Substitutions in a nanobody designed against a DUF333 domain-containing protein

The target is a DUF333 domain-containing protein from Myxococcota.

Target sequence: MIRWNTLSVAVLIVAGSLLACKKSPKGGEARPAVGSCDMRSGAASGGSSICIDFHKEPNAKVREICSPSSGYILSTTPCNRAGSLGGCASENLTNWYYPSTRHSKPDDVEKECGSGKDLVRP

Starting nanobody, numbered sequentially along the chain: QVQLQESGGGLVQAGGSLRLSCAVSGSGIIIYKMDWYRQAPGKQRELVASLSNSGKKEYADSVKGRFTITRDNAKNTVYLQMNSLKPEDTAVYYCHALVILLFDDLTTEDYWGQGTQVTVSS

Co-folded model of the target and the binder:
Amino acid sequence: MIRWNTLSVAVLIVAGSLLACKKSPKGGEARPAVGSCDMRSGAASGGSSICIDFHKEPNAKVREICSPSSGYILSTTPCNRAGSLGGCASENLTNWYYPSTRHSKPDDVEKECGSGKDLVRP
Amino acid sequence: QVQLQESGGGLVQAGGSLRLSCAVSGSGIIIYKMDWYRQAPGKQRELVASLSNSGKKEYADSVKGRFTITRDNAKNTVYLQMNSLKPEDTAVYYCHALVILLFDDLTTEDYWGQGTQVTVSS
Repeated sequence: MIRWNTLSVAVLIVAGSLLACKKSPKGGEARPAVGSCDMRSGAASGGSSICIDFHKEPNAKVREICSPSSGYILSTTPCNRAGSLGGCASENLTNWYYPSTRHSKPDDVEKECGSGKDLVRP
Repeated sequence: QVQLQESGGGLVQAGGSLRLSCAVSGSGIIIYKMDWYRQAPGKQRELVASLSNSGKKEYADSVKGRFTITRDNAKNTVYLQMNSLKPEDTAVYYCHALVILLFDDLTTEDYWGQGTQVTVSS
């Protein structure tokens, strides 16, 4: 029986487990949205797959841009986040990214957000 | 900051071919429409070819059947393949992009490249 190391090993294991358990999921929680523009069915955006949440009521300019003639879908519901890699949030928008040639894993979305937007979880 | 960089211009004999490229750089953007314009000395700038994000292609009558616009979504690059070139095709060719910006609002902006010279000798 390792009597000299049993308590030391248990303390180290507990300390190591506490350190390992401190890792938080990257990014914050998503904010409520009042609508969305799904751009995934439109023409490619530099190899990206994107749906945009609105955090305030879209104005006439937003409605003109997010139109069926471009293959975009304007909705009064939030983006469907199933399968999203993550989002980049600002005050009025959250851009949700999905698997694409440009983004294959959550770290790619973190890079996309850079220092200007907050990473959010799907 | 969105930047457009043209390349592939030069001197070519009549009946020859050139391929122009336009690389678009910038983050947080969606390319809504890509166009090629040209301007010959003493003439007004004219649309040559257009590619929308829905995949719709349009051409000036003077280049139909000779020029082809294509896009590489992974590289965020548009091409103009110019075949059966004529002296009348001599011009500065400009790349133009209509871009959707995704910062804190959904807006559009026009961007122009610096132009690339195409000279077709008889």

All structures and binding effects here are computational predictions, with no experimental measurements behind them.

1. G28N/N53S. In the starting nanobody, Gly28 in CDR1 only grazes target Glu112, while Asn53 in CDR2 hydrogen-bonds to target Tyr72 and, backbone to backbone, Ala43. Computed binding goes up, and this variant becomes the reference. Asn28 hydrogen-bonds to target Tyr97 and Glu112 and rests against Lys117, whereas Ser53 gives up the old bonds. The new amide probably supplies the gain by reaching partners glycine cannot, though neither substitution is tested alone.

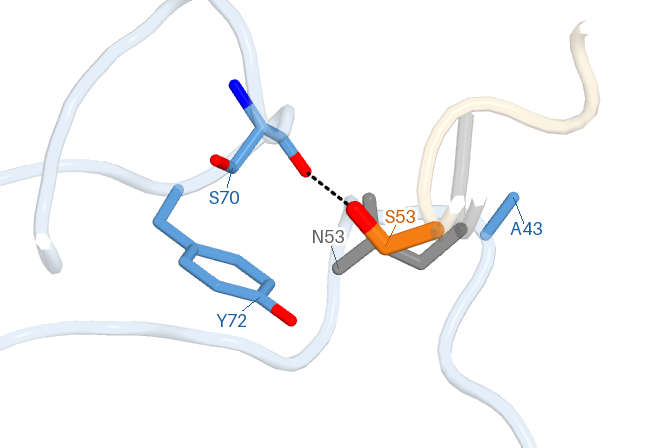
N53S near target Ala43, Ser70 and Tyr72, with the old side chain in gray, the new one in orange and target residues in blue. Each close-up shows one of several predicted models, with close polar atoms joined by dashes; the text follows the consensus of the predictions, so the two can differ.

2. F103G/T107M. Both sit in CDR3, where the backbone of Phe103 hydrogen-bonds to target Ser90 and Lys117, and Thr107 brushes target Ile65. Computed binding goes down, so the reference stays. Gly103 keeps the Lys117 bond but loses the one to Ser90, and Met107 finds no lasting partner. Glycine may make the loop too flexible to hold its backbone in place.

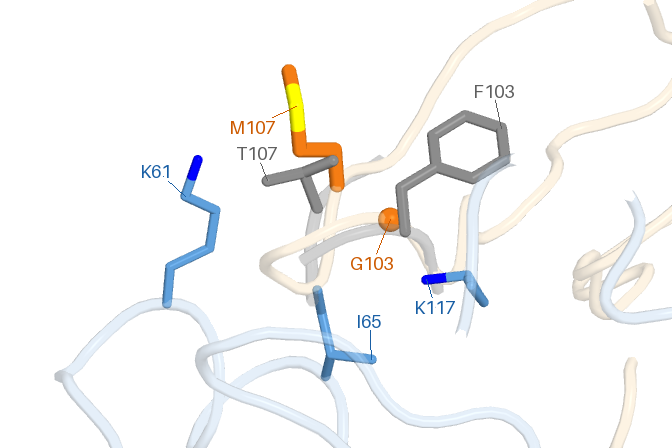
F103G/T107M with target Lys61, Ile65 and Lys117.

3. S27G/D105L. Ser27 in CDR1 lies against target Glu112, and Asp105 in CDR3 has only marginal contact with target Asn59, Val62 and Leu93. The pair sends computed binding sharply down and is dropped. The variant has no reliable docked position, so there are no new contacts to interpret. A looser CDR1 or a hydrophobic side chain replacing a charged one could be responsible.

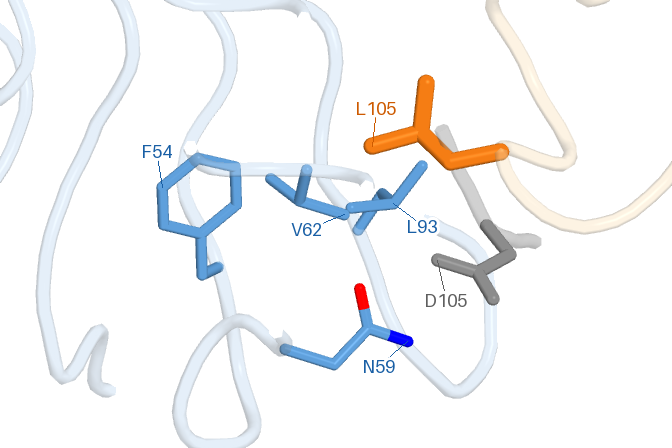
D105L with target Phe54, Asn59, Val62 and Leu93.

4. N28S/I30L. In CDR1, Asn28 bonds to target Tyr97 and Glu112 and touches Lys117, while Ile30 sits on target Met39 and Ile50. Computed binding goes down a long way, and the reference is kept. The prediction cannot place this variant with confidence. Serine may be too short to replace the amide, and leucine, though the same size as isoleucine, branches at a different carbon and may fit less well.

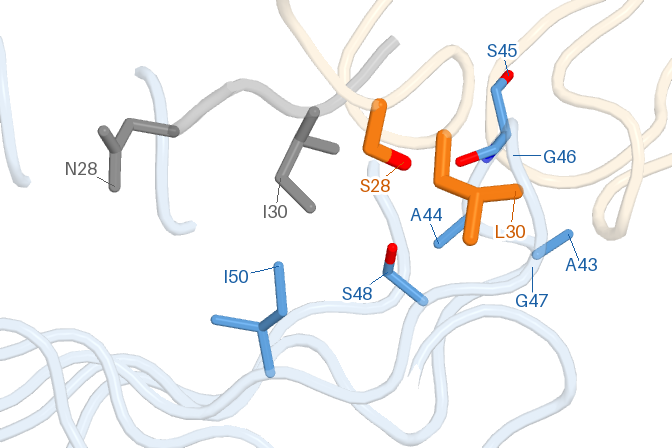
N28S/I30L laid onto the reference pose, with target Ala43 through Ser48 and Ile50.

5. D104N/L106I. Asp104 in CDR3 hydrogen-bonds to the target's Ser90–Asn92 loop, but its negative charge is close to that of target Glu91. Nearby, Leu106 contacts target Met39, Phe54, Val62 and Ile65. Here computed binding goes up, and the reference takes both substitutions. Asn104 still bonds to the loop, now without the charge. Ile106 trades Met39 for target Ile52 and Leu93 while keeping the rest. Less repulsion and a better hydrophobic fit could each contribute, apparently outweighing the loss of the bond from binder Asn28 to target Tyr97.

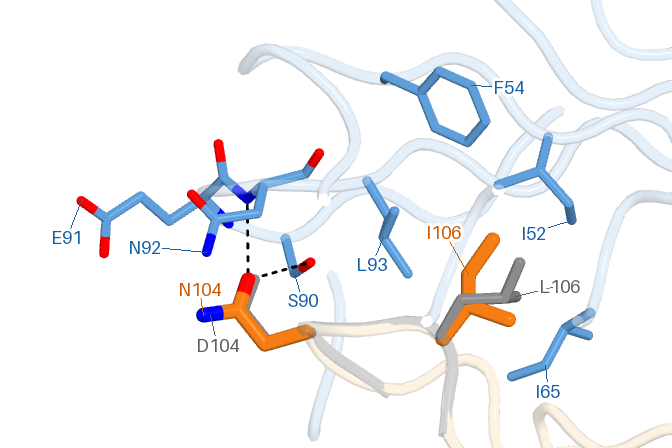
D104N/L106I with target Ile52, Phe54, Ile65, Ser90, Glu91, Asn92 and Leu93.

6. L102A/D105N. Leu102 in CDR3 nestles against target Ile50, Ile52 and Asn95, and its backbone bonds to Asn95 and Lys117. In the current reference, Asp105 forms a salt bridge with target Lys56. Computed binding goes down, and neither substitution is kept. Ala102 preserves the backbone bonds but loses the side-chain packing, and Asn105 swaps the salt bridge for a hydrogen bond to target Asn92. Either loss could explain the decline.

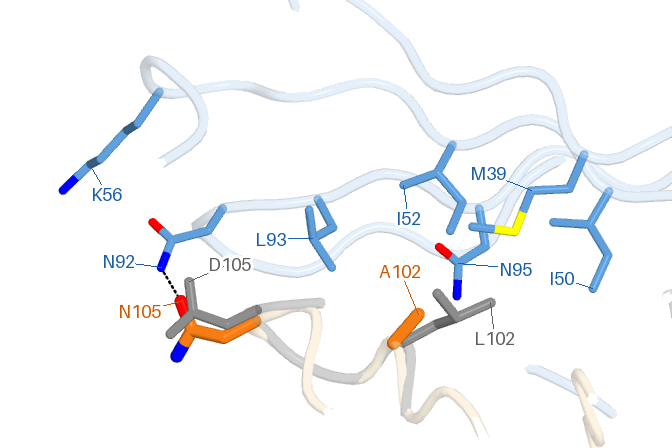
L102A/D105N with target Met39, Ile50, Ile52, Lys56, Asn92, Leu93 and Asn95.

7. I29V/S53G. Ile29 in CDR1 skims target Ile50 and Glu112, and Ser53 is just within reach of target Gly42, Ser45 and Tyr72. The result is a large move down in computed binding, leaving the reference as it is. Val29 and Gly53 gain backbone hydrogen bonds to target Ser45 and Ala43, respectively. However, binder Ser27 loses target Glu112, and Asn28 loses its backbone bond to Glu112 and its contact with Lys117. The original residues may matter more for positioning the loops than for touching the target.

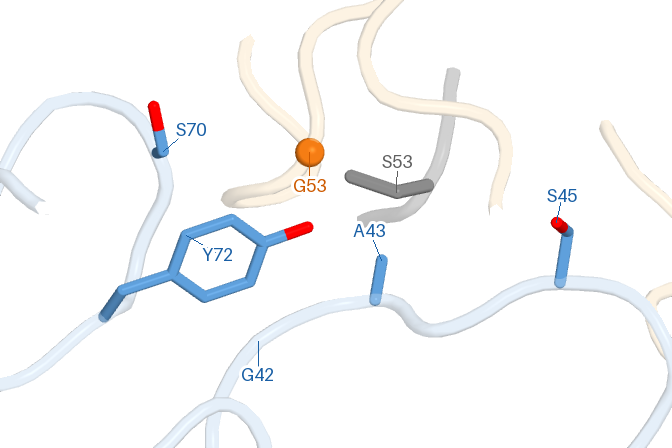
S53G with target Gly42, Ala43, Ser45, Ser70 and Tyr72.

8. I31V/S53R. Ile31 in CDR1 makes only glancing contact with target Ser45, and Ser53 lies loosely beside Gly42, Ser45 and Tyr72 of the target. Computed binding goes down steeply, and the variant is set aside. No dependable pose emerges. Arginine could crowd the target surface, or valine could support CDR1 less well, but the sparse original contacts do not settle the matter.

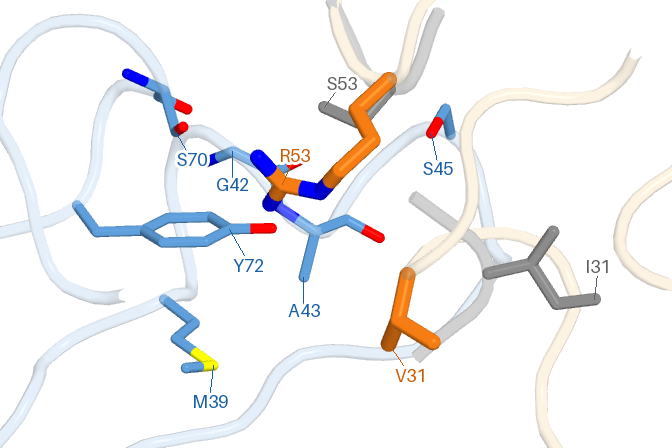
I31V/S53R overlaid on the reference pose, with target Met39, Gly42, Ala43, Ser45, Ser70 and Tyr72.

9. I31L/S53T. The same binder positions, both in light contact around target Ser45, now receive close chemical relatives. Again computed binding goes far down, and the reference holds. The docking is too uncertain to show why. Both substitutions alter branching next to the backbone, which might disturb loop shape even where little target surface is involved.

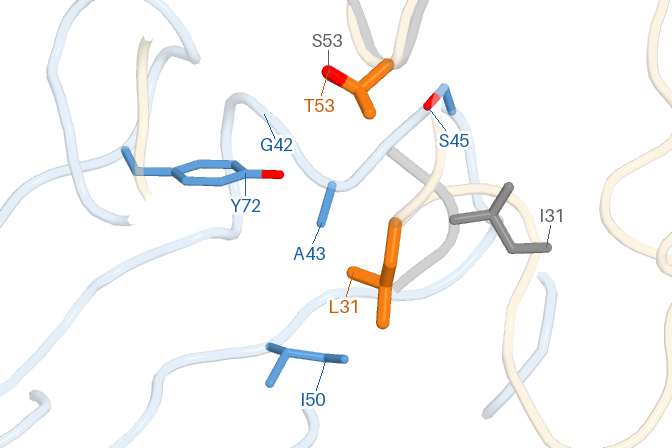
I31L/S53T placed on the reference pose, with target Gly42, Ala43, Ser45, Ile50 and Tyr72.

10. I30G/S52R. Binder Ile30 covers target Met39 and Ile50, while Ser52 in CDR2 scarcely reaches target Ser45. With these substitutions computed binding goes down heavily, so they are discarded. The model finds no convincing arrangement. Glycine removes the side chain that met the hydrophobic patch, a plausible cause, although the bulk and charge of Arg52 may also interfere.

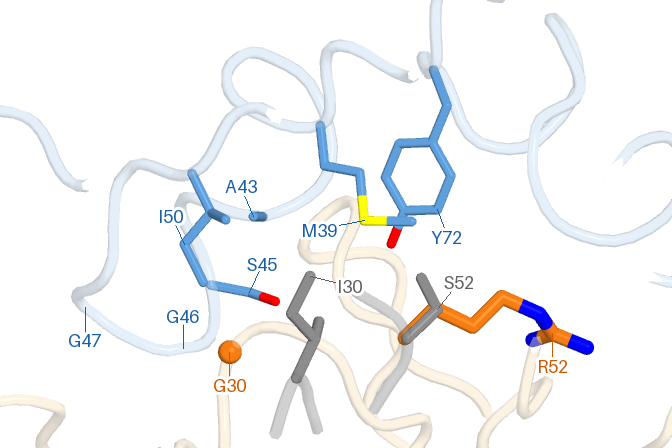
I30G/S52R laid onto the reference pose, with target Met39, Ala43, Ser45, Gly46, Gly47, Ile50 and Tyr72.

11. N28D/I106Y. Binder Asn28 has a backbone bond to target Glu112 and leans on Lys117. Ile106 occupies the pocket formed by target Ile52, Phe54, Val62, Ile65 and Leu93. Computed binding goes down by a wide margin, and the reference is unchanged. Without a trustworthy pose, the reasons are conjecture: aspartate brings a negative charge toward Glu112, and tyrosine may be too large and polar for the pocket.

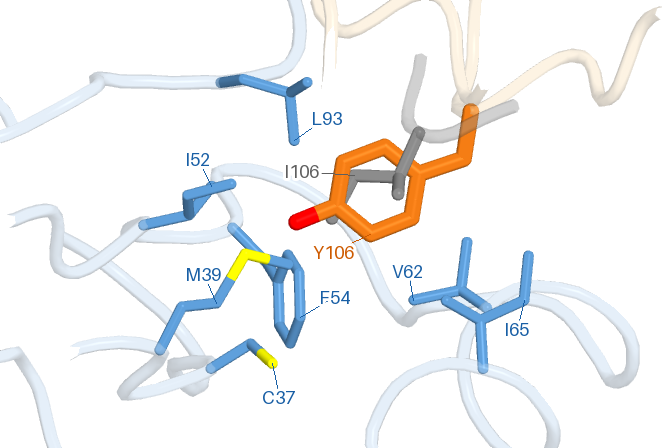
I106Y with target Cys37, Met39, Ile52, Phe54, Val62, Ile65 and Leu93.

12. S27A/I106V. Binder Ser27, beside target Glu112, loses its hydroxyl, and Ile106 loses a methyl group from the side chain that fills the hydrophobic pocket. Computed binding goes sharply down, and the pair is not carried forward. This variant also lacks a well-defined pose. Valine may underfill a space that accepts leucine or isoleucine, but the hydroxyl at 27 could matter too.

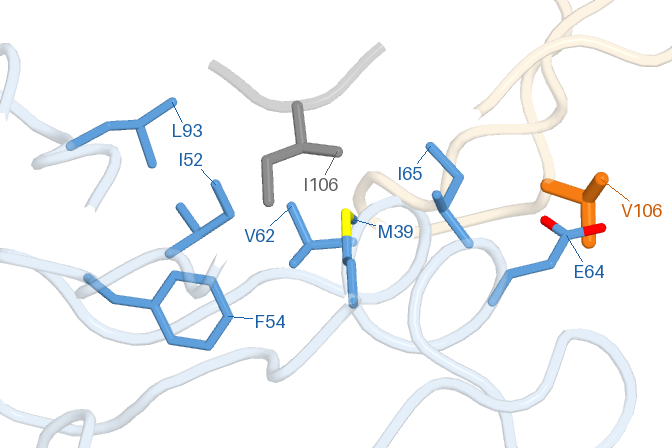
I106V superimposed on the reference pose, with target Met39, Ile52, Phe54, Val62, Glu64, Ile65 and Leu93.

13. F103D/T108K. In CDR3, Phe103 engages target Ser90 and Lys117 through its backbone, and Thr108 rests on target Ile65. Computed binding goes up, making this the new reference. Asp103 retains the backbone bonds and adds a salt bridge to Lys117, Lys108 still lies on Ile65, and binder Asn28 regains its bond to target Tyr97. The salt bridge is the likeliest benefit, though Lys108 may share the credit. Together with the glycine variant, this suggests that position 103 benefits from a side chain but needs no aromatic ring.

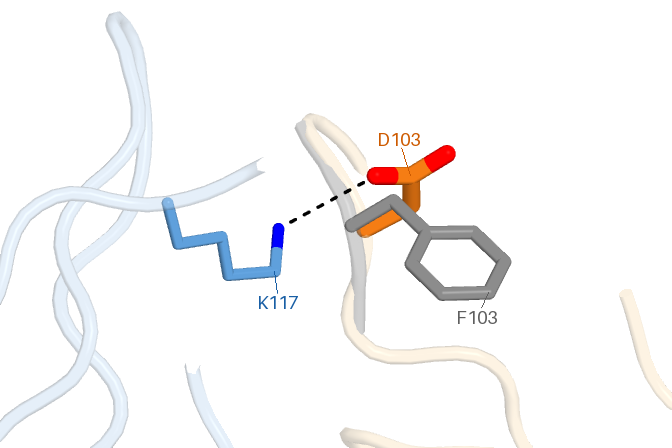
F103D beside target Lys117.

14. S27E/I31Y. Binder Ser27 contacts target Glu112, and in this reference the backbone of Ile31 hydrogen-bonds to target Ser45. Computed binding goes down substantially, so the reference stands. The nanobody shifts: Glu27 has no stable contact, Tyr31 settles against target Gly46 and Arg102, and binder Asn28 loses bonds to target Asn95, Tyr97 and Glu112. Repulsion between the glutamates, or the bulk of the tyrosine, may push CDR1 out of place.

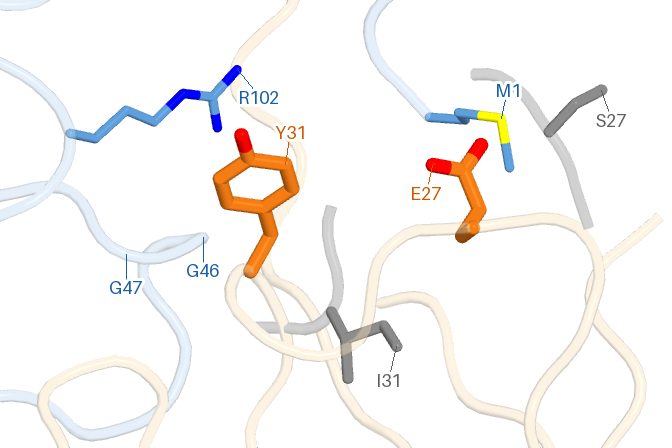
S27E/I31Y with the old binder laid onto the new pose, showing target Met1, Gly46, Gly47 and Arg102.

15. I30E/Y32F. In CDR1, Ile30 sits on target Met39 and Ile50, and Tyr32 both touches and hydrogen-bonds to target Ser70. Computed binding goes a long way down, and the variant is dropped. The pose moves, neither new residue holds a contact, and binder Asn28 again loses bonds to target Asn95, Tyr97 and Glu112. Glutamate probably suits the hydrophobic patch poorly, and phenylalanine lacks the hydroxyl that could bond to Ser70.

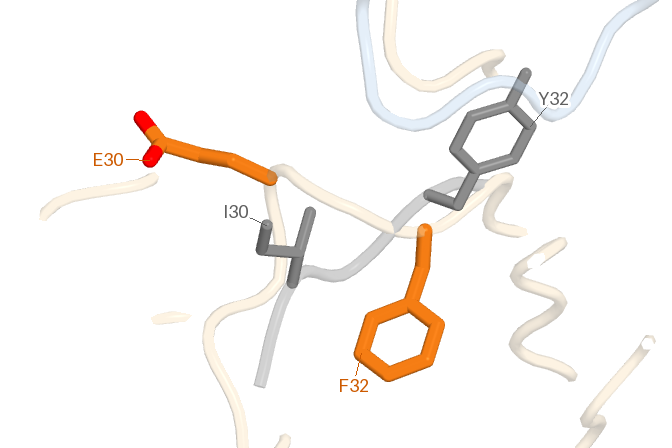
I30E/Y32F with the old binder laid onto the new pose, where no target residue is near enough to be drawn.

The best design overall is variant 13, carrying G28N/N53S/F103D/D104N/L106I/T108K. Its computed binding is far above that of the starting nanobody, and its interface is predicted with confidence.

Final sequence: QVQLQESGGGLVQAGGSLRLSCAVSGSNIIIYKMDWYRQAPGKQRELVASLSSSGKKEYADSVKGRFTITRDNAKNTVYLQMNSLKPEDTAVYYCHALVILLDNDITKEDYWGQGTQVTVSS

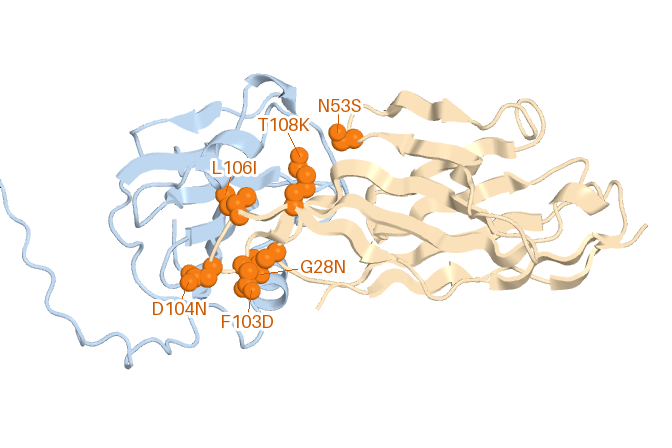
The whole final complex, with the target in pale blue, the binder in pale orange and side chains that differ from the start as orange spheres.

For this target, the predictions favor an interface carried mainly by CDR3 and CDR1, with medium-sized aliphatic side chains on the hydrophobic surface. Binder Ile106 fits among target Ile52, Val62, Ile65 and Leu93, Leu102 covers Ile50 and Ile52, Ile30 covers Met39 and Ile50, and Ile100 meets Ile65 and Tyr72.

Around that core, they favor polar groups matched to the local charge: binder Asp103 against target Lys117, neutral Asn104 beside Glu91, Asn28 bonding to Asn95, Tyr97 and Glu112, and Tyr32 bonding to Ser70. Small serines at binder positions 27 and 53, isoleucines at 29 and 31, and Asp105 are worth keeping despite their limited contacts.

The predictions argue against acidic residues near target Glu91 or Glu112, charge on the hydrophobic patch, shrinking Ile30 or Leu102, a larger or smaller side chain at 106, and new glycines in the binding loops. Because every variant changes two residues at once, these preferences for individual positions remain inferences.